Interviewer: The target is Elongin-B from Neoptera: MMDVFLMIRRKKLTIFTDAKDTTTVLELKKMIEGILKVPPPSQMLFNKDSQLMEDEKTLAEYGLTSATAKAQSPAPIGLALRKENGEFEALDLTPYSAPPDLPDVMKSQETNGQEQMDQH

The starting nanobody, numbered sequentially, is: QVQLVESGGGLVQAGGSLRLSCAASGFTSRNYEMAWFRRAPGKEREFVAYIHYRTGLTEYTDSVKGRFTISRDHAKNTVSLQMNSLRPEDTAVYYCAKLVLTPQGTKKYWGQGTRVTVSA

Modelled complex:
Amino acid sequence: MMDVFLMIRRKKLTIFTDAKDTTTVLELKKMIEGILKVPPPSQMLFNKDSQLMEDEKTLAEYGLTSATAKAQSPAPIGLALRKENGEFEALDLTPYSAPPDLPDVMKSQETNGQEQMDQH
Amino acid sequence: QVQLVESGGGLVQAGGSLRLSCAASGFTSRNYEMAWFRRAPGKEREFVAYIHYRTGLTEYTDSVKGRFTISRDHAKNTVSLQMNSLRPEDTAVYYCAKLVLTPQGTKKYWGQGTRVTVSA
């Protein structure tokens, strides 16, 4: 059971948190619920390889270990939320992919949802 | 290869009940939900209810809570919508849908629809 350090990203939102490599994805969603007040069924989490993280699996099963998720270099996890119409939004990871909201993040001129509409 | 066939629509008086059924084939992914949507004349499709394939977790739009129940029968590969205490405003074409959870958001596969008419 090893500490892992996480950077949970959605659009401009960044949440830094720690967990154990044996923490389940559902437990992580409950921690996020405590912060964002969004219930776990309305959350999707993706690791850096864009794998959808399943509730009953551990963080380690998605490559989140003490070697890859360090305090000085937290592992990124993408978050997408369910909309009022029952559908999930697209995962919006701006191409800056940088850790926290520093000027470099603000300078990133990449699009959310990445395609036709917001570049026009 | 996903095929969705709805049945059970018809004409019913207000206060009555109807049970919709959706026969589904081509279940090859674990990361999906089955859902019912409806489209009233002159309106866009709106979410009614979903059920997560593995967990059985359900959610409903507010206007149908307590009146409609979505359920799944794994053995028959069917999803049902029990509609009780029907009102004229429930009149719509009801669509069964498979909702695949992806980094690009929810991807939807539609059935052909079954008409429900609730007379005053």
């Amino acid at each position: 059971m090893m500490d892992v350090f996480l950077m949970i990203r959605r659009k401009k939102l960044t949440i830094f948190t720690d967990a154990k490599d044996t923490t389940t994805v559902l437990e992580l969603k409950k921690m996020i619920e405590g912060i964002l007040k969004v219930p776990p069924p309305s959350q999707m989490l993706f690791n850096k390889d864009s794998q959808l993280m399943e509730d009953e699996k551990t963080l380690a099963e998605y490559g989140l270990t003490s070697a890859t998720a360090k305090a000085q270099s937290p592992a990124p996890i993408g978050l997408a939320l369910r909309k009022e119409n029952g559908e999930f939004e697209a995962l919006d990871l701006t191409p800056y992919s940088a850790p926290p909201d520093l000027p470099d993040v603000m300078k990133s001129q990449e699009t959310n949802g990445q395609e036709q509409m917001d570049q026009h | 290869q996903v095929q969705l066939v709805e049945s059970g629509g018809g004409l019913v008086q207000a206060g009555g009940s109807l049970r919709l059924s959706c026969a589904a084939s081509g279940f090859t992914s674990r990361n999906y939900e089955m859902a019912w949507f409806r489209r009233a004349p002159g309106k866009e499709r709106e979410f009614v209810a979903y059920i997560h394939y593995r967990t059985g977790l359900t959610e409903y739009t507010d206007s149908v809570k307590g009146r409609f129940t979505i359920s799944r029968d794994h053995a028959k590969n069917t999803v049902s919508l029990q509609m009780n205490s029907l009102r004229p405003e429930d009149t719509a074409v009801y669509y069964c849908a498979k909702l695949v959870l992806t980094p690009q958001g929810t991807k939807k596969y539609w059935g052909q629809g079954t008409r429900v008419t609730v007379s005053a």

Designer: All structures and binding effects here, however plausible, are computed rather than measured.

Interviewer: Binder Leu57 in CDR2 touches target Pro41. Binder Pro103 in CDR3 touches target Phe46 and Leu91, with a backbone hydrogen bond to the latter. What happens with L57Y+P103L?

Designer: Predicted binding falls sharply. No reliable pose emerges to show which substitution is responsible.

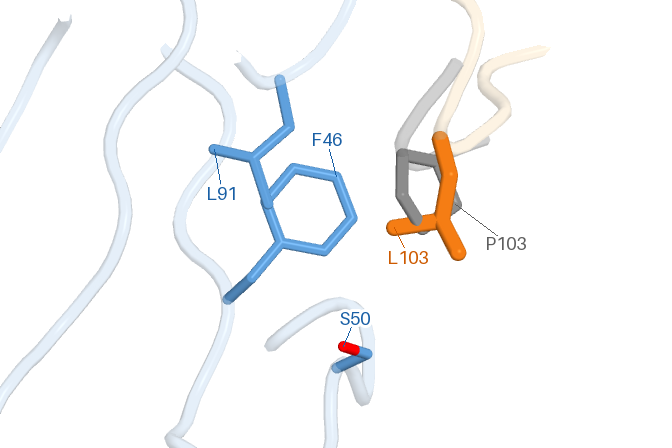
P103L near target Phe46 and Leu91, with the old side chain gray, the new orange and target residues blue. The close-ups each come from a single predicted structure, whose polar contacts are dashed; the text follows the consensus of the predictions, so the two can differ.

Interviewer: Binder Tyr50 in CDR2 hydrogen-bonds to target Arg82, while binder Thr106 in CDR3 touches target Glu87 and bonds to Phe88's backbone. Where does Y50G+P103G+T106V stand?

Designer: Far behind the baseline in predicted binding, with no dependable pose. The glycines remove two rings and valine lacks threonine's hydroxyl; any of these might matter.

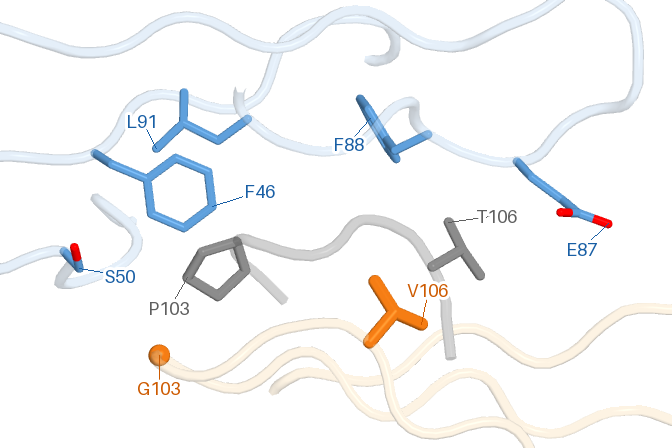
P103G+T106V overlaid on the earlier pose, near target Phe46, Glu87, Phe88 and Leu91.

Interviewer: Binder Arg54 in CDR2 forms salt bridges with target Glu54 and Glu56; binder Thr102 grazes target Met44 and Phe46. Is R54P+T102R a good idea?

Designer: A bad one: predicted binding drops. The pose is uncertain, though proline could distort CDR2.

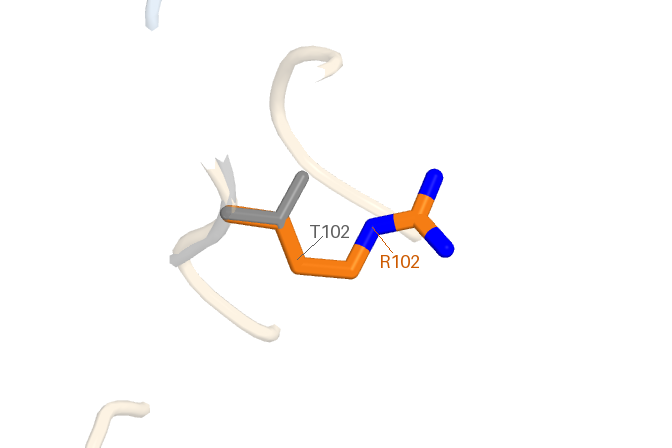
T102R, with no target residue close enough to draw.

Interviewer: How does T106S affect binding, at that contact with target Glu87 and Phe88?

Designer: Positively, by prediction, so it becomes the baseline. Serine keeps the packing and both hydrogen bonds, so the contacts don't explain why shedding a methyl helps.

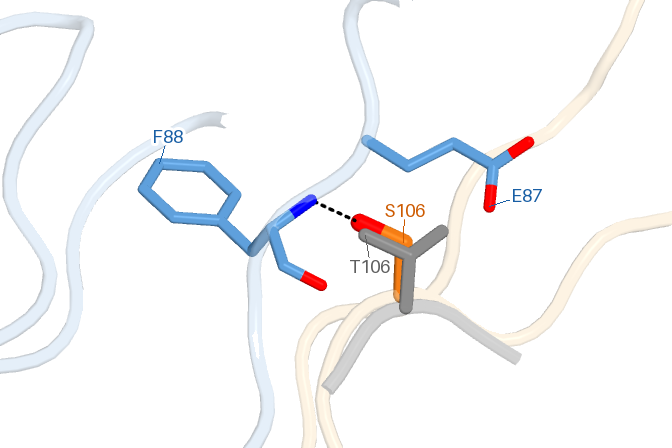
T106S beside target Glu87 and Phe88.

Interviewer: Binder Tyr50 now rests against target Pro41 as well as Arg82. Is binding preserved, improved or reduced by Y50K?

Designer: Reduced, in the prediction. Lysine bonds to target Gly86's backbone but brings positive charge near Arg82, probably causing repulsion. Binder framework residue Phe47 also loses contact with Gly86.

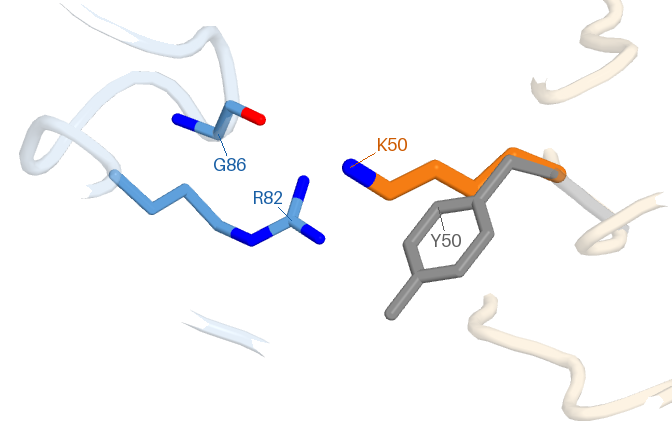
Y50K beside target Arg82 and Gly86.

Interviewer: Binder Asn31 in CDR1 touches target Leu52, and binder Ser106 bonds to target Phe88. What does N31F+S106F do to the bound state?

Designer: It is predicted to be greatly destabilised, without a credible pose. A ring at 106 may crowd the backbone pairing, though this round doesn't isolate it.

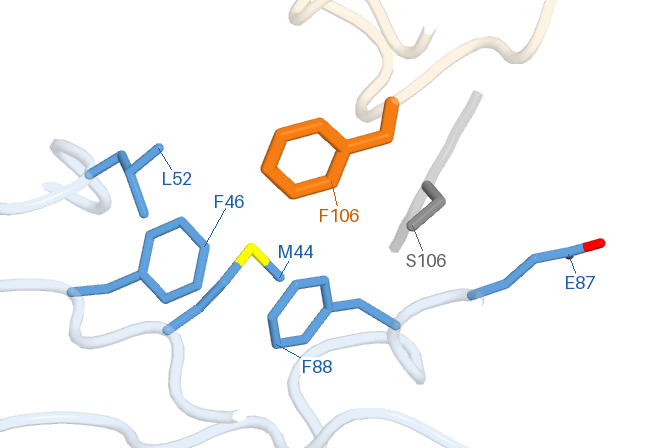
S106F overlaid on the earlier pose, near target Met44, Glu87 and Phe88.

Interviewer: What happens with S106R alone, at that same pairing with target Phe88?

Designer: Predicted binding plummets, and no clear pose remains. Even with acidic target Glu87 nearby, arginine seems too large.

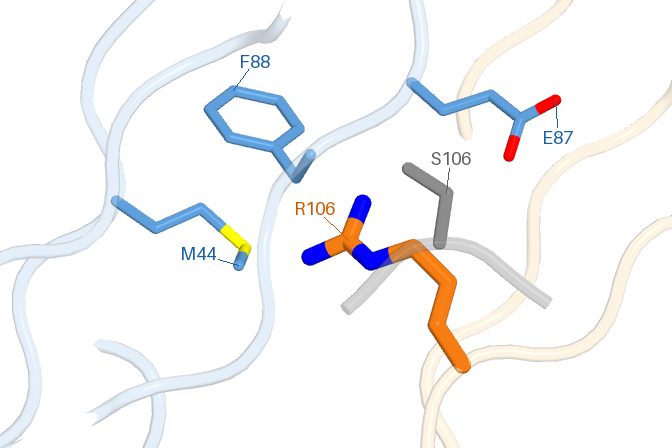
S106R overlaid on the earlier pose, near target Met44, Glu87 and Phe88.

Interviewer: Binder Asn31 touches target Leu52, while binder His52 in CDR2 has no consistent partner. Where does N31H+H52T stand?

Designer: Ahead in predicted binding, and both substitutions carry forward. His31 reaches target Glu54 as well as Leu52, while Thr52 has no regular contact. The broader packing may help, but the effects aren't separated.

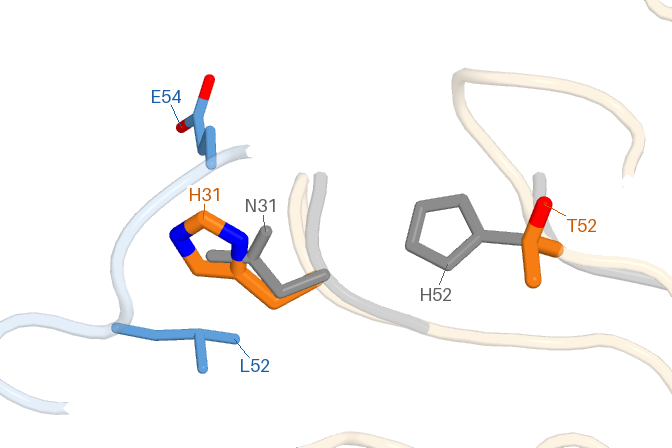
N31H+H52T with target Leu52 and Glu54.

Interviewer: In CDR3, binder Leu101 nestles against target Met44, Leu52 and Phe88, and binder Gln104 brushes target Ala90. Is L101R+Q104M a good idea?

Designer: No, predicted affinity drops. Those contacts persist, but the pose shifts and arginine approaches target Lys29. Positive charge probably suits neither that neighbour nor the hydrophobic patch.

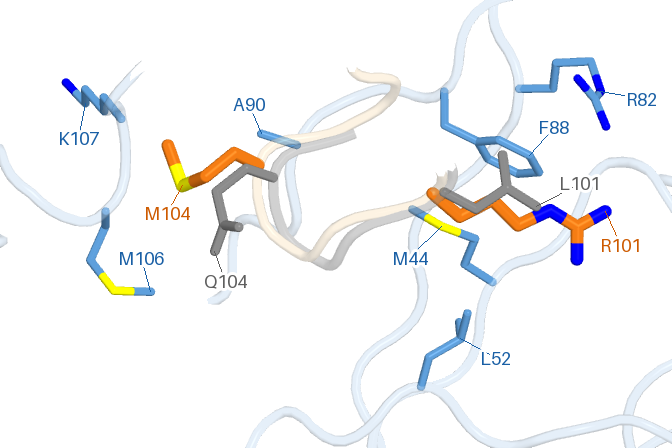
L101R+Q104M with target Met44, Leu52, Phe88 and Ala90.

Interviewer: Binder His31 touches target Leu52 and Glu54, binder Glu33 pairs with target Arg82, and Leu101 covers that patch. How does H31M+E33D+L101V affect binding?

Designer: Negatively, by prediction. Asp33 keeps the salt bridge, but Met31 disengages and Val101 misses target Leu52. Elsewhere, some packing appears while polar contacts to target Arg82 and Glu54 disappear. Uncovering Leu52 may contribute.

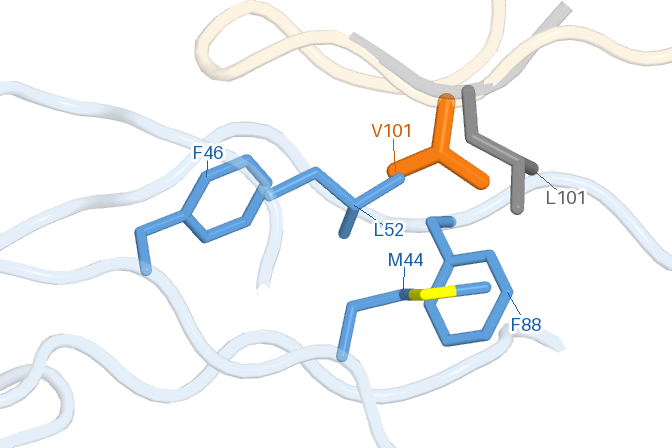
L101V with target Met44, Leu52 and Phe88.

Interviewer: Binder Tyr50, Leu57 and Gln104 meet target Arg82, Pro41 and, faintly, Ala90, respectively. Is binding preserved, improved or reduced by Y50Q+L57V+Q104V?

Designer: Greatly reduced, as modelled. Val104 still skims Ala90, but Gln50 and Val57 lose their partners, and binder Phe47 and Ser106 lose packing. The smaller CDR2 side chains probably cannot reach.

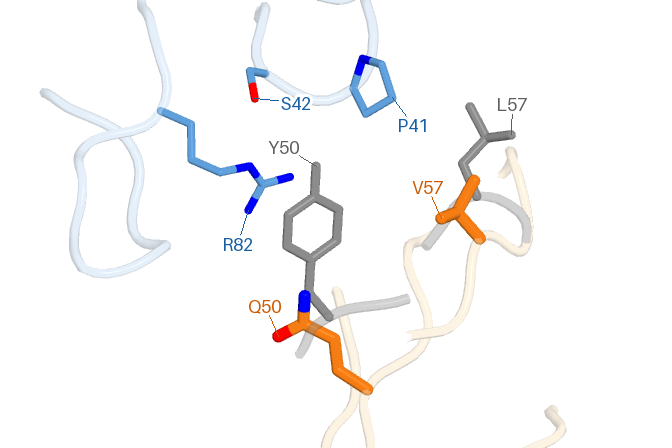
Y50Q+L57V near target Pro41 and Arg82.

Interviewer: Binder Glu33 forms a salt bridge with target Arg82, as binder Arg54 does with target Glu54 and Glu56. Binder Thr102 grazes target Met44 and Phe46. What does E33G+R54G+T102S do to the bound state?

Designer: It is predicted to be stabilised, making this the baseline. Ser102 still only grazes. Those salt bridges vanish, along with Tyr50's hydrogen bond and some packing, but binder Tyr50 gains target Phe88, binder Thr52 meets target Pro41, and binder Thr55 bonds to target Asp55. Removing long side chains may let CDR2 settle closer.

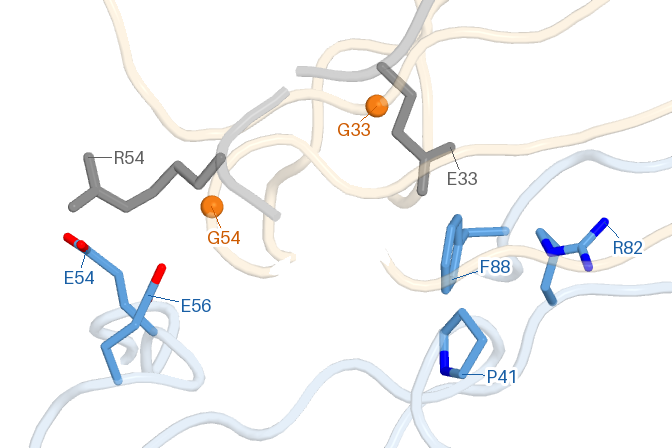
E33G+R54G with target Glu54, Glu56 and Arg82.

Interviewer: Binder Leu57 now touches target Leu26 and Pro41, and binder Ser106 still bonds to target Phe88. What happens with L57I+S106R?

Designer: Predicted binding falls steeply, leaving no trustworthy pose. S106R did that alone, so isoleucine's effect is unknown.

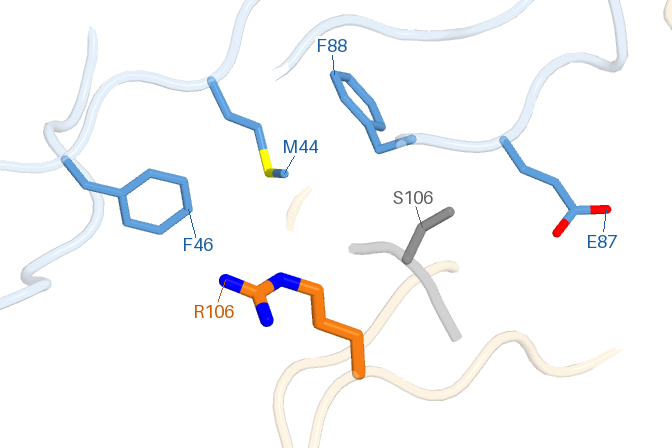
S106R overlaid on the earlier pose, near target Met44, Phe46 and Phe88.

Interviewer: Binder Thr55 bonds to target Asp55 and touches Glu56; binder Leu99 in CDR3 skims target Gly86 and Glu87. Where does T55K+L99T stand?

Designer: Behind the baseline in predicted binding. Lys55 touches target Leu26 and Glu56 without forming a salt bridge, and Thr99 disengages. Losing the Asp55 bond and Tyr50's packing against target Arg82 may outweigh two new CDR3 hydrogen bonds.

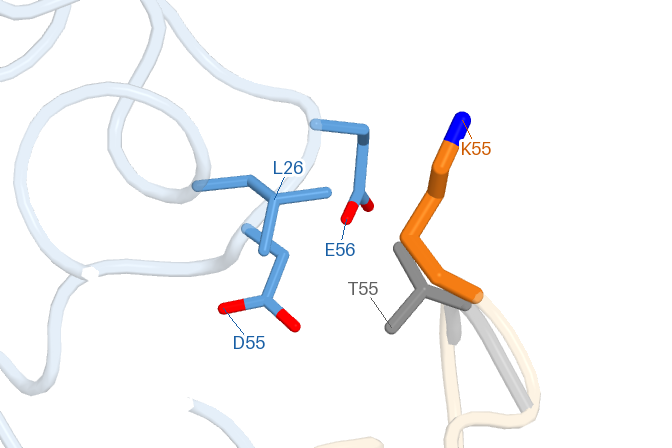
T55K with target Leu26, Asp55 and Glu56.

Interviewer: Binder Gly105 in CDR3 lightly contacts target Met44 and Phe88 through Ala90. Is G105Q a good idea?

Designer: No, predicted binding drops heavily, with no convincing pose. There is probably no room for a side chain.

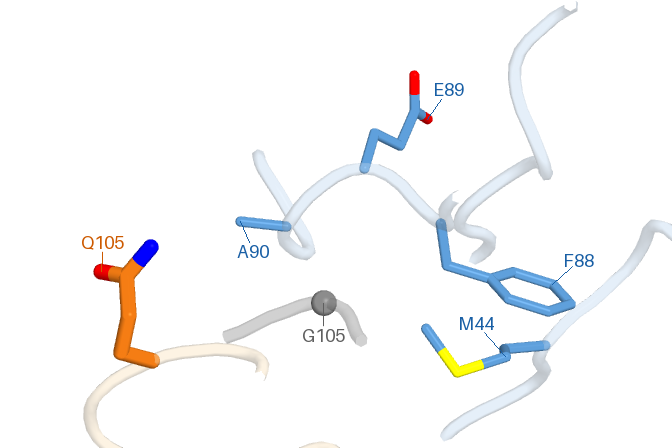
G105Q overlaid on the earlier pose, near target Met44, Phe88 and Ala90.

Interviewer: Binder His31 touches target Leu52 and now hydrogen-bonds to Glu54; binder Pro103 meets target Phe46 and Leu91. How does H31D+P103L affect binding?

Designer: Very negatively, by prediction. Leu103 keeps the backbone bond and adds packing against target Ser50 and Leu91, but Asp31 loses its contacts. Target Glu54 may repel the aspartate, and proline's rigidity may be missed.

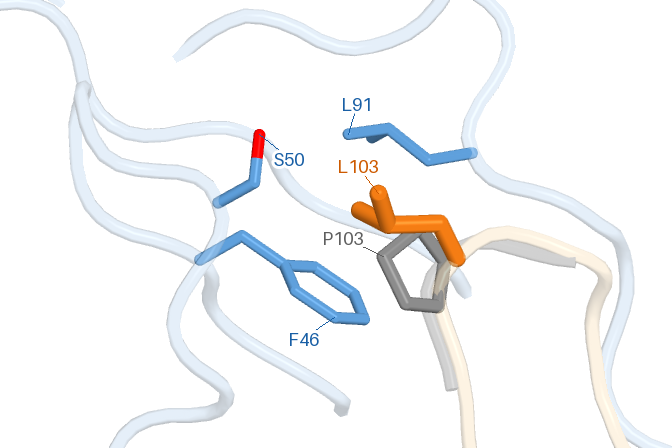
P103L with target Phe46, Ser50 and Leu91.

Interviewer: Binder Leu101 covers target Met44, Leu52 and Phe88, while binder Lys108 in CDR3 forms a salt bridge with target Glu87. Is binding preserved, improved or reduced by L101M+K108H?

Designer: Reduced, as modelled. Methionine keeps the same partners, while the mostly neutral histidine touches Glu87 without the bridge, a plausible cause. Binder Thr55 also loses target Glu56.

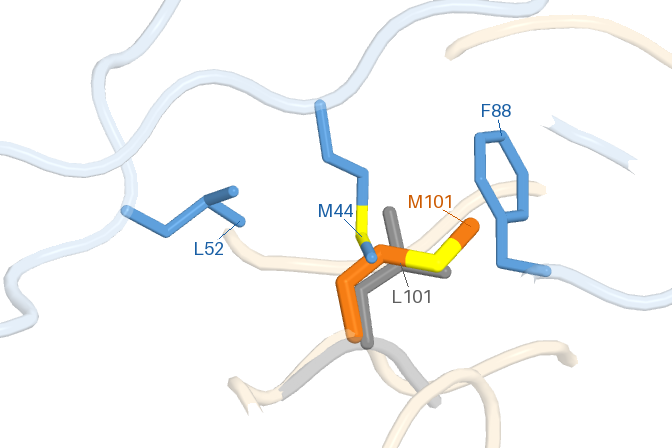
L101M with target Met44, Leu52 and Phe88.

Interviewer: Back at binder Gly105, beside target Met44 and Phe88, what does G105V do to the bound state?

Designer: It is predicted to be strongly destabilised, with no settled pose. As with glutamine, the position seems to need glycine's small size or backbone freedom.

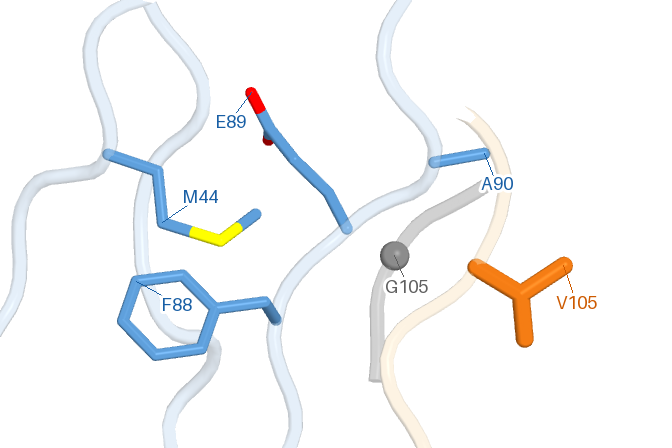
G105V overlaid on the earlier pose, near target Met44, Phe88 and Ala90.

Interviewer: Which design comes out best overall?

Designer: The one carrying N31H+E33G+H52T+R54G+T102S+T106S, which has a confidently modelled interface and is predicted to bind far better than the start: QVQLVESGGGLVQAGGSLRLSCAASGFTSRHYGMAWFRRAPGKEREFVAYITYGTGLTEYTDSVKGRFTISRDHAKNTVSLQMNSLRPEDTAVYYCAKLVLSPQGSKKYWGQGTRVTVSA

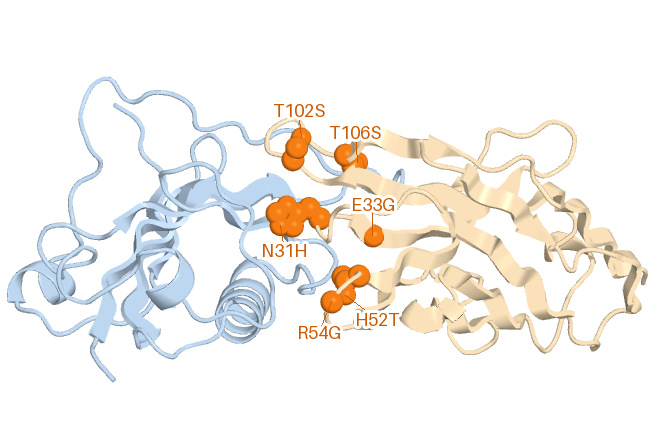
The final complex, with the target pale blue, the binder pale orange and substituted side chains as orange spheres.

Interviewer: What does this target want from a binder?

Designer: The predictions favor a CDR3 lying close along the target backbone, with glycine at 105, a small serine at 106 bonding to target Phe88, and proline at 103 by target Phe46 and Leu91. They also favor leucine at 101 on the target's Met44, Leu52 and Phe88 patch, and lysine at 108 opposite target Glu87.

Elsewhere they favor histidine at 31 by target Leu52 and Glu54, tyrosine at 50 and leucine at 57 around target Pro41, and threonine at 55 bonding to target Asp55. Small residues at binder positions 33, 52 and 54 appear to suit, even at the cost of salt bridges. Many of these preferences rest on combined substitutions. The clearest things to avoid are side chains at 105, bulk at 106 and positive charge beside target Arg82.